The target is a stress-response A/B barrel domain-containing protein from Alphaproteobacteria.

Target sequence: MLLTRNRINRDVSAVTARPTLRHVVFFSAKDKADIPAIVEGLQLLSAIPHSTVFEVRQNNHRDALSSEVDVIVYAEFDSAEALSAYKADPLYEASIKAVRPLRDMRIAADF

Starting nanobody, numbered sequentially along its chain: QVQLQESGGGLVQAGGSLRLSCAASGRTSSIIFMGWFRQAPGKEREFVAAVSIRYGNIYNADSVKGRFTISRDNAKNTVSLQMNSLKPEDTAVYYCAAWVRTPTGYSLDTYWGQGTQVTVSS

In silico complex, binder last:
């Protein structure tokens, strides 16, 4: 069986390939009553091809030290080109139009 | 499953107006957005306008802002696109779209109409 269970997972993740680009976006709502509408507008992004994993979730606030995030988009892509194509899709503009008037903070990270 | 039927396309002179309509049938209670896309010859399909069925919020592409208005008909399951101040570059096949939540709730299925031709002559 390979070297060790821990080493196999880490070595494969760290060394062999970058098949997954993770795109995480945090949002806050101007008005908390608008959180469901923000979720709905972000769900349009799920109909865009190019991602291999896509979720929109509300923060469940289990972490006592953080309260600023209301909604999370989590997506995975096989390449930077796939992420670029996702952002160029016509539904991406539709989602922006739906969400931007209602959200306050938007913070994104790719890794 | 959802079926969409567009109507209202045609030929119009620049500066004129048209009103497109789209009727949805089938499992319409699961529709959360309806909207319009268009595709001109040799170009990719582009977003025009959409409306949230539950919340009523309206979203327009910048290219049609101030000229096109999407509305939901009281007959429910019908959306319309009022197109004013039409330009030759608005010439395209216009497609109705509906977005329906999947059973998991994490994604949407997209349903398309057959398209209706709009031609704006100069």
């Amino acid at each position: 069986m390979l070297l060790t269970r821990n080493r196999i997972n880490r070595d494969v993740s760290a060394v062999t390939a970058r098949p997954t680009l993770r795109h995480v976006v945090f949002f806050s709502a101007k008005d908390k009553a608008d959180i469901p509408a923000i979720v709905e507008g972000l769900q349009l992004l799920s109909a865009i091809p190019h991602s291999t994993v896509f979720e929109v979730r509300q923060n469940n606030h289990r972490d006592a030290l953080s309260s600023e995030v209301d909604v999370i988009v989590y997506a995975e892509f096989d390449s930077a080109e796939a992420l670029s194509a996702y952002k160029a899709d016509p539904l991406y503009e539709a989602s922006i139009k739906a969400v931007r008037p209602l959200r306050d903070m938007r913070i994104a990270a790719d890794f | 499953q959802v079926q969409l039927q567009e109507s209202g396309g045609g030929l119009v002179q620049a500066g004129g107006s048209l009103r497109l309509s789209c009727a949805a049938s089938g499992r319409t209670s699961s529709i959360i957005f309806m909207g319009w896309f268009r595709q001109a010859p040799g170009k990719e399909r582009e977003f025009v306008a959409a409306v949230s069925i539950r919340y009523g919020n309206i979203y327009n592409a910048d290219s049609v802002k101030g000229r096109f208005t999407i509305s939901r008909d009281n007959a429910k399951n019908t959306v319309s696109l009022q197109m004013n101040s039409l330009k030759p570059e608005d010439t395209a096949v216009y497609y109705c779209a509906a977005w329906v939540r999947t059973p998991t709730g994490y994604s949407l299925d997209t349903y398309w109409g057959q398209g209706t031709q709009v031609t704006v002559s100069s």

All structures and outcomes here are computed predictions, and none is measured in a laboratory.

## Candidate 1

What happens when the binder takes phenylalanine 33 to lysine in CDR1 and tryptophan 99 to tyrosine in CDR3? The pair is predicted to destabilize the complex greatly. Phe33 originally lies against target Glu40, Gly41 and Leu44, and Trp99 against Leu44 and Leu91. The variant cannot be placed reliably, perhaps because those leucines lose hydrophobic cover.

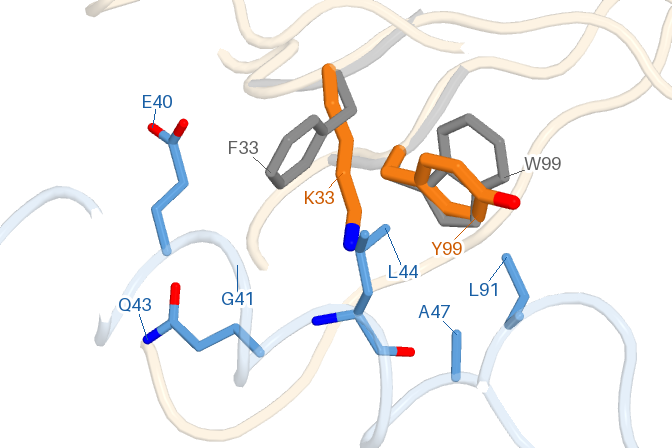
Phenylalanine 33 to lysine and tryptophan 99 to tyrosine on the earlier pose, with old side chains gray, new ones orange and target residues, including Leu44 and Leu91, blue. Only one of the repeated predictions is pictured each time, with dashes for its possible hydrogen bonds; the description keeps to bonds found in a majority of the models.

## Candidate 2

How do glycine 105 to histidine and leucine 108 to tryptophan, both in CDR3, fare? Predicted stability hardly changes, so neither is kept. Backbone hydrogen bonds to target Gln43 and Ser46 disappear, while Trp108 rests against Gln43, Ser46 and Val56 in a shifted pose. The new packing may offset the losses.

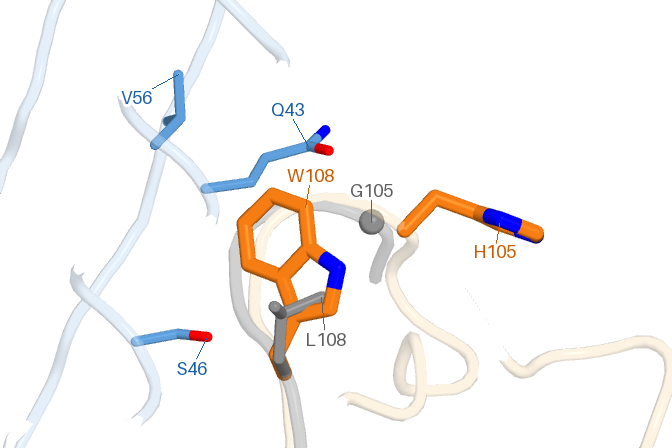
Glycine 105 to histidine and leucine 108 to tryptophan on the new pose, near target Gln43, Ser46 and Val56.

## Candidate 3

What does serine 52 to aspartate do in CDR2? It is predicted to leave stability about the same and is dropped. A hydrogen bond to target Glu40 gives way to two neighboring negative charges. The binder shifts, however, and its Tyr59 gains packing against target Leu44 and Ala94, possibly compensating.

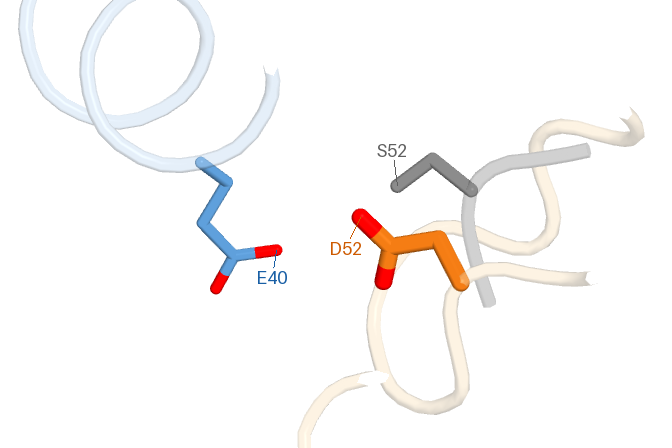
Serine 52 to aspartate beside target Glu40.

## Candidate 4

What about glycine 105 to histidine alone? The modelled complex is about as stable as before, and glycine stays. His105 makes no lasting contact, suggesting that the lost backbone hydrogen bond to target Gln43 is dispensable.

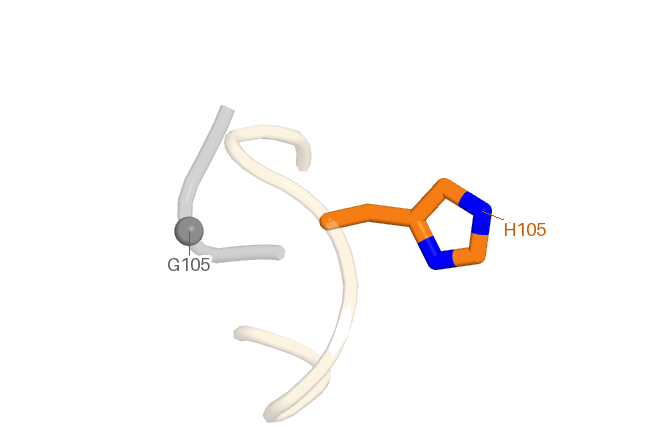
Glycine 105 to histidine on the new pose, with no target residue close enough to draw.

## Candidate 5

What follows from serine 52 to valine with leucine 108 to methionine? Severe destabilization is predicted, with no dependable pose. Valine cannot make serine's hydrogen bond to target Glu40, and methionine may fit differently against Gln43 and Leu44. Either mutation could be responsible.

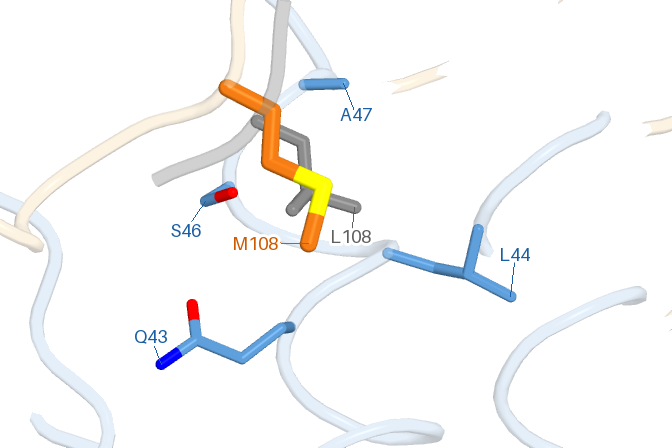
Leucine 108 to methionine near target Gln43, Leu44 and Ser46.

## Candidate 6

How does the complex respond to tyrosine 55 to leucine in CDR2 and arginine 101 to leucine in CDR3? Together they are predicted to stabilize it, and this becomes the running best. Leu55 retains tyrosine's contacts with target Ala37 and Glu40, while position 101 has no steady partner before or after.

The pose shifts, giving up some contacts but bringing binder Phe33, Phe47 and Tyr59 against target Gln43, Leu91 and Leu44, respectively. This reseating may explain the gain, which cannot be assigned to either mutation alone.

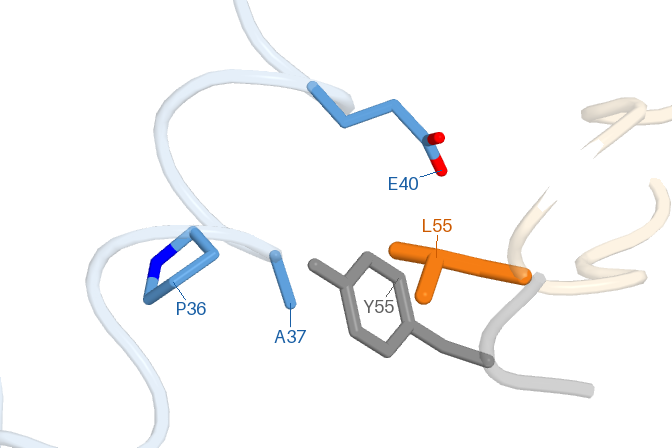
Tyrosine 55 to leucine beside target Pro36, Ala37 and Glu40.

## Candidate 7

What is the effect of serine 52 to lysine? It is predicted to destabilize the complex sharply relative to the running best. Serine sits against target Glu40 and hydrogen-bonds to it, whereas lysine yields no reliable pose despite its complementary charge. Since aspartate is tolerated in the starting design, size may matter more than charge here.

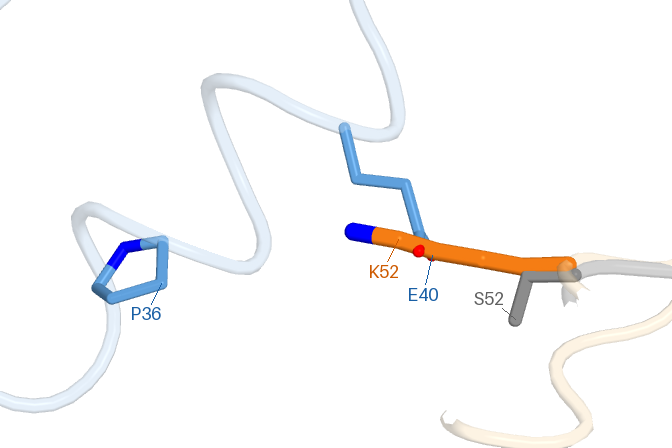
Serine 52 to lysine on the earlier pose, near target Pro36 and Glu40.

## Candidate 8

Where do serine 52 to arginine and tryptophan 99 to isoleucine lead? The prediction is a greatly destabilized complex of uncertain arrangement. Trp99 normally covers target Leu44, Ala47 and Leu91 and hydrogen-bonds to the Leu44 backbone. Isoleucine has neither its broad ring nor its side-chain donor, and arginine may crowd target Glu40, so both are suspects.

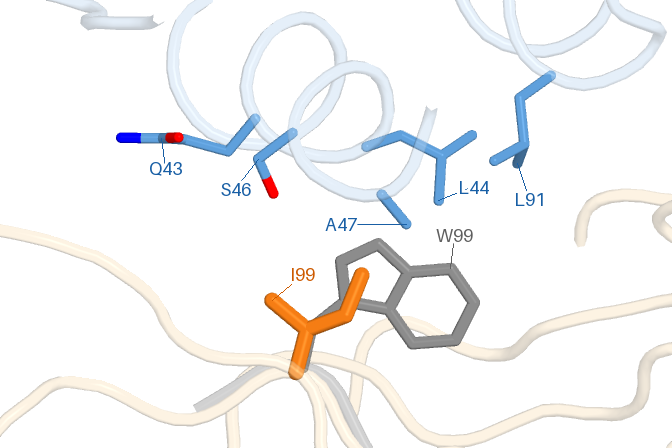
Tryptophan 99 to isoleucine on the earlier pose, near target Leu44, Ala47 and Leu91.

## Candidate 9

How does tyrosine 59 to arginine in CDR2 turn out? It is predicted to destabilize the complex heavily. Tyrosine rests on target Leu44 and Ala98, and with arginine no convincing pose emerges. A flexible, charged side chain probably suits this nonpolar patch poorly.

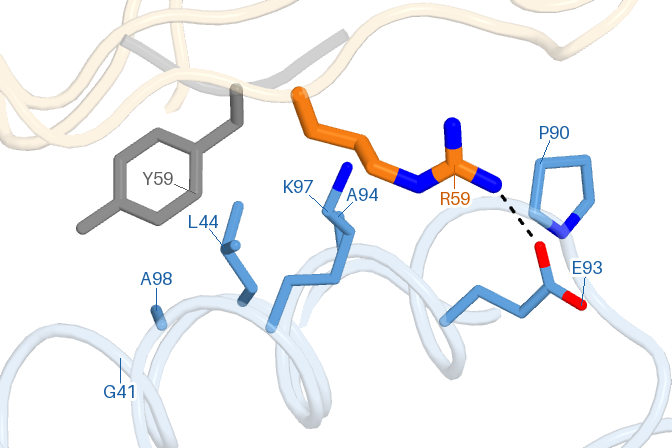
Tyrosine 59 to arginine near target Leu44, Ala94 and Ala98.

## Candidate 10

What comes of leucine 55 to valine with tyrosine 106 to asparagine in CDR3? A large destabilization is predicted, leaving the binder's placement unclear. Tyr106 lies along a target strand, touching Glu55, pairing backbones with Val56, and both contacting and hydrogen-bonding to Arg57. Asparagine may be too short to replace it, though valine could also lose Leu55's reach to target Ala37 and Glu40.

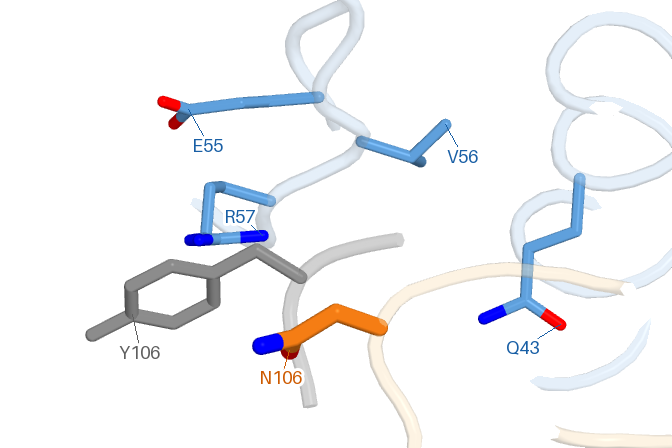
Tyrosine 106 to asparagine near target Glu55, Val56 and Arg57.

## Candidate 11

What does tyrosine 59 to phenylalanine change? Removing the hydroxyl is predicted to destabilize the complex, though less than arginine does. The ring still meets target Leu44 and Ala98 and adds Ala94, but binder Trp99 loses its hold on target Leu44 and Leu91. The hydroxyl may help seat the wider interface.

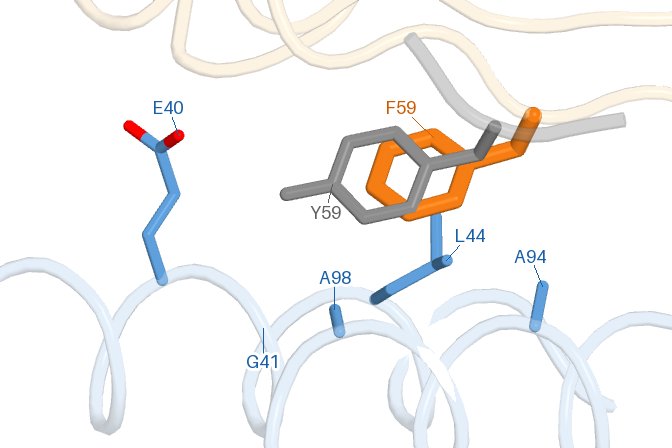
Tyrosine 59 to phenylalanine near target Glu40, Leu44, Ala94 and Ala98.

## Candidate 12

How does isoleucine 32 to lysine in CDR1 fare? The mutation is predicted to stabilize the complex and joins the running best. Isoleucine only grazes target Glu40, and lysine only grazes Gln43. Binder Leu108 gains packing against target Ser46 while other interactions disappear, so the contacts offer no clear explanation.

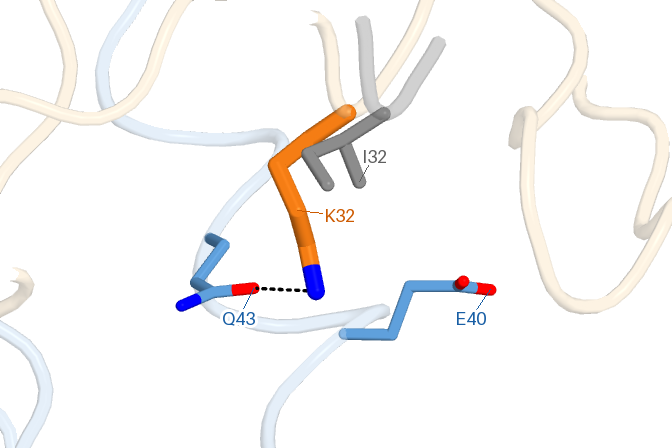
Isoleucine 32 to lysine near target Glu40 and Gln43.

## Candidate 13

What happens with tyrosine 106 to arginine? Strong destabilization is predicted. Arginine forms a salt bridge with target Glu55, but brings positive charge close to Arg57 and loses the hydrogen bonds to Val56 and Arg57. Binder Trp99 also lets go of target Leu44. The charge pair apparently cannot replace tyrosine's fit along the strand.

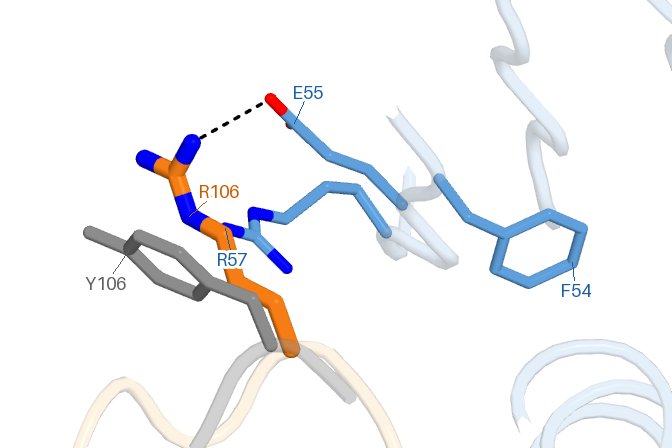
Tyrosine 106 to arginine on the new pose, near target Phe54, Glu55 and Arg57.

## Candidate 14

What do leucine 101 to isoleucine and threonine 110 to asparagine do in CDR3? They leave predicted stability essentially unchanged and are not retained. Either residue at 101 merely brushes target Gln43. Asn110 keeps the contact with target Ala47 and adds a hydrogen bond to Ser46, which may only repay the cost of displacing water.

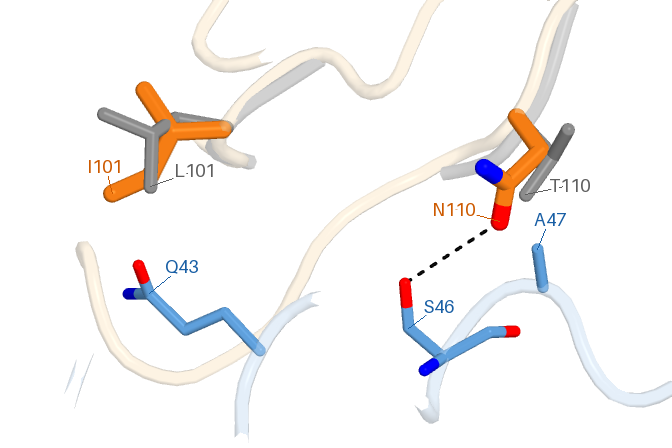
Leucine 101 to isoleucine and threonine 110 to asparagine near target Gln43, Ser46 and Ala47.

## Candidate 15

What about lysine 32 to glycine with alanine 50 to threonine in CDR2? This pair is predicted to destabilize the complex greatly. Both positions touch the target only lightly, yet the pose shifts, breaking hydrogen bonds from binder Tyr59 to target Glu40 and from binder Trp99 to target Leu44. A looser CDR1 or extra bulk at 50 could be the cause.

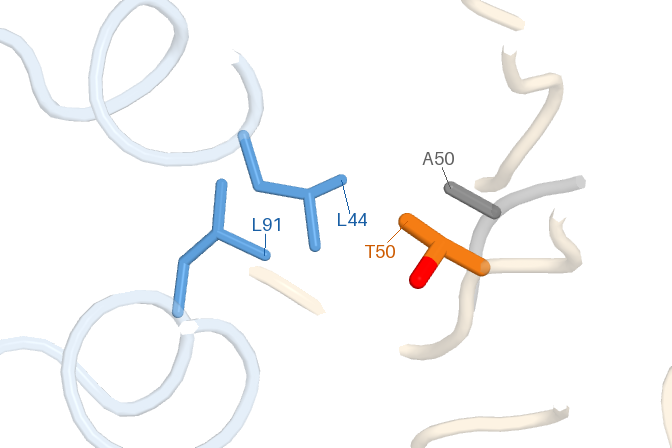
Alanine 50 to threonine near target Leu44 and Leu91.

## Candidate 16

How do leucine 55 to methionine and tyrosine 106 to lysine compare with the running best? They are predicted to destabilize the complex severely. Met55 stays against target Glu40 and trades Ala37 for Pro36. Lys106 only skims the target strand, without the hydrogen bonds to Val56 and Arg57. The resemblance to candidate 13 makes position 106 the likelier cause.

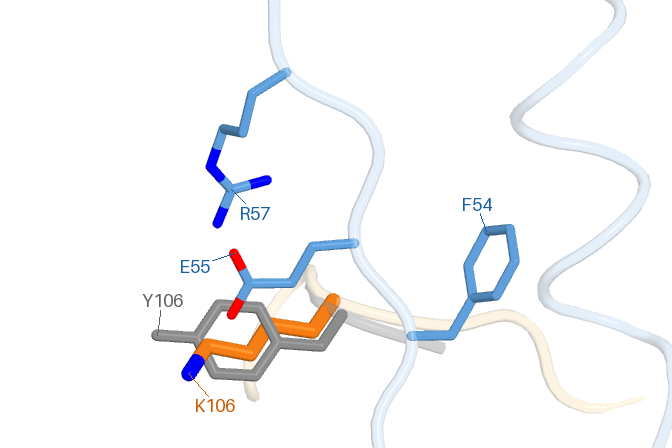
Tyrosine 106 to lysine on the new pose, near target Phe54, Glu55 and Arg57.

## Candidate 17

What results from arginine 54 to glutamate in CDR2 and aspartate 109 to tyrosine in CDR3? Stabilization is predicted, and both enter the running best. Neither position holds a steady target contact before or after, although binder Tyr59 gains packing against target Glu40. The effect may be indirect, through loop shape or charge distribution.

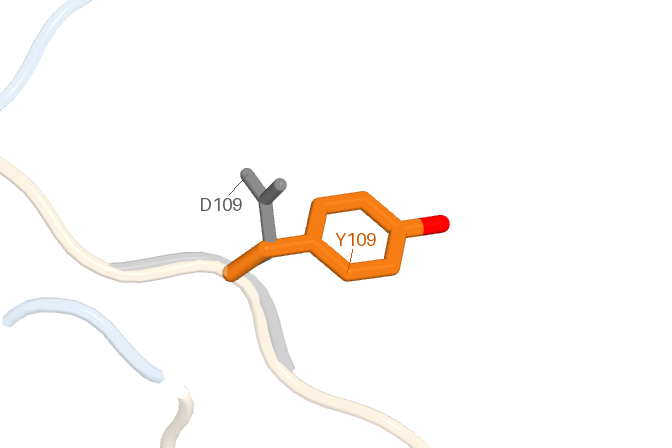
Aspartate 109 to tyrosine, with no target residue close enough to draw.

## Candidate 18

What does leucine 101 to aspartate do? Computed stability stays about level, so leucine remains. A glancing contact with target Gln43 vanishes, and elsewhere packing is gained at target Gly41 and lost at Ser46. Position 101 appears to contribute little directly.

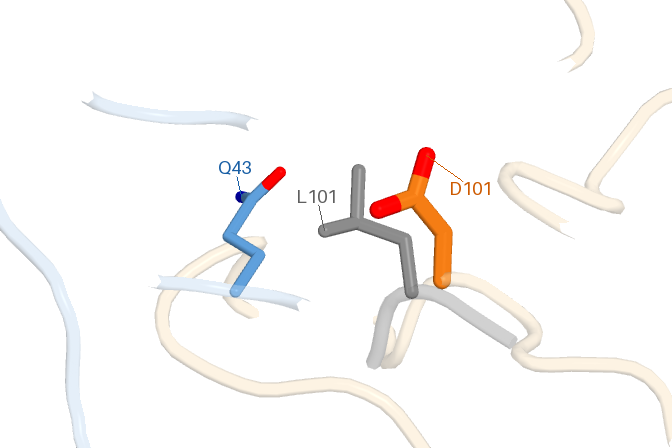
Leucine 101 to aspartate near target Gln43.

## What the predictions favor

Candidate 17 is the overall best, with a complex predicted to be far more stable than the starting one. It carries isoleucine 32 to lysine, arginine 54 to glutamate, tyrosine 55 to leucine, arginine 101 to leucine and aspartate 109 to tyrosine.

Final sequence: QVQLQESGGGLVQAGGSLRLSCAASGRTSSIKFMGWFRQAPGKEREFVAAVSIELGNIYNADSVKGRFTISRDNAKNTVSLQMNSLKPEDTAVYYCAAWVLTPTGYSLYTYWGQGTQVTVSS

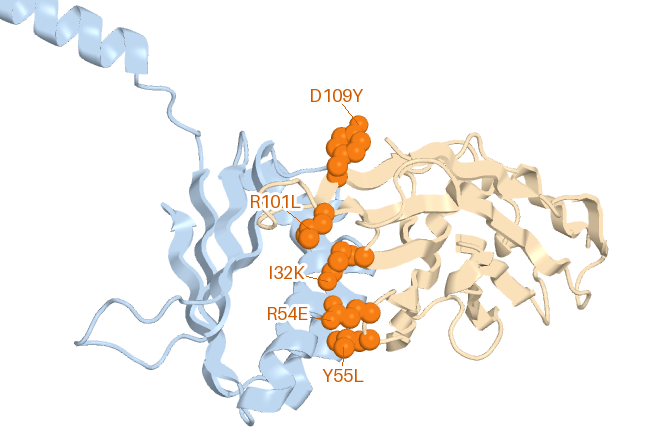
The final complex, with the target pale blue, the binder pale orange and the changed side chains as orange spheres.

The predictions favor aromatic cover for the target's helices: binder Phe33, Tyr59 and Trp99 surround target Leu44, while framework Phe37 and Phe47 meet target Leu91. Target Glu40 takes hydrogen bonds from binder Ser52, Asn57 and Tyr59, with Leu55 alongside. A small polar residue suits position 52, and 59 does best with both ring and hydroxyl. Binder Tyr106 holds the target strand from Glu55 to Arg57, and binder Asp62 forms a salt bridge with target Lys97.

The predictions disfavor long, positively charged side chains at binder positions 52, 59 and 106, even beside a target glutamate. They also support keeping Phe33 and Trp99, although these are replaced only alongside other mutations. The room for variation lies mostly at the binder's loosely engaged positions, such as 32, 54, 101 and 109, with the central aromatic side chains left intact.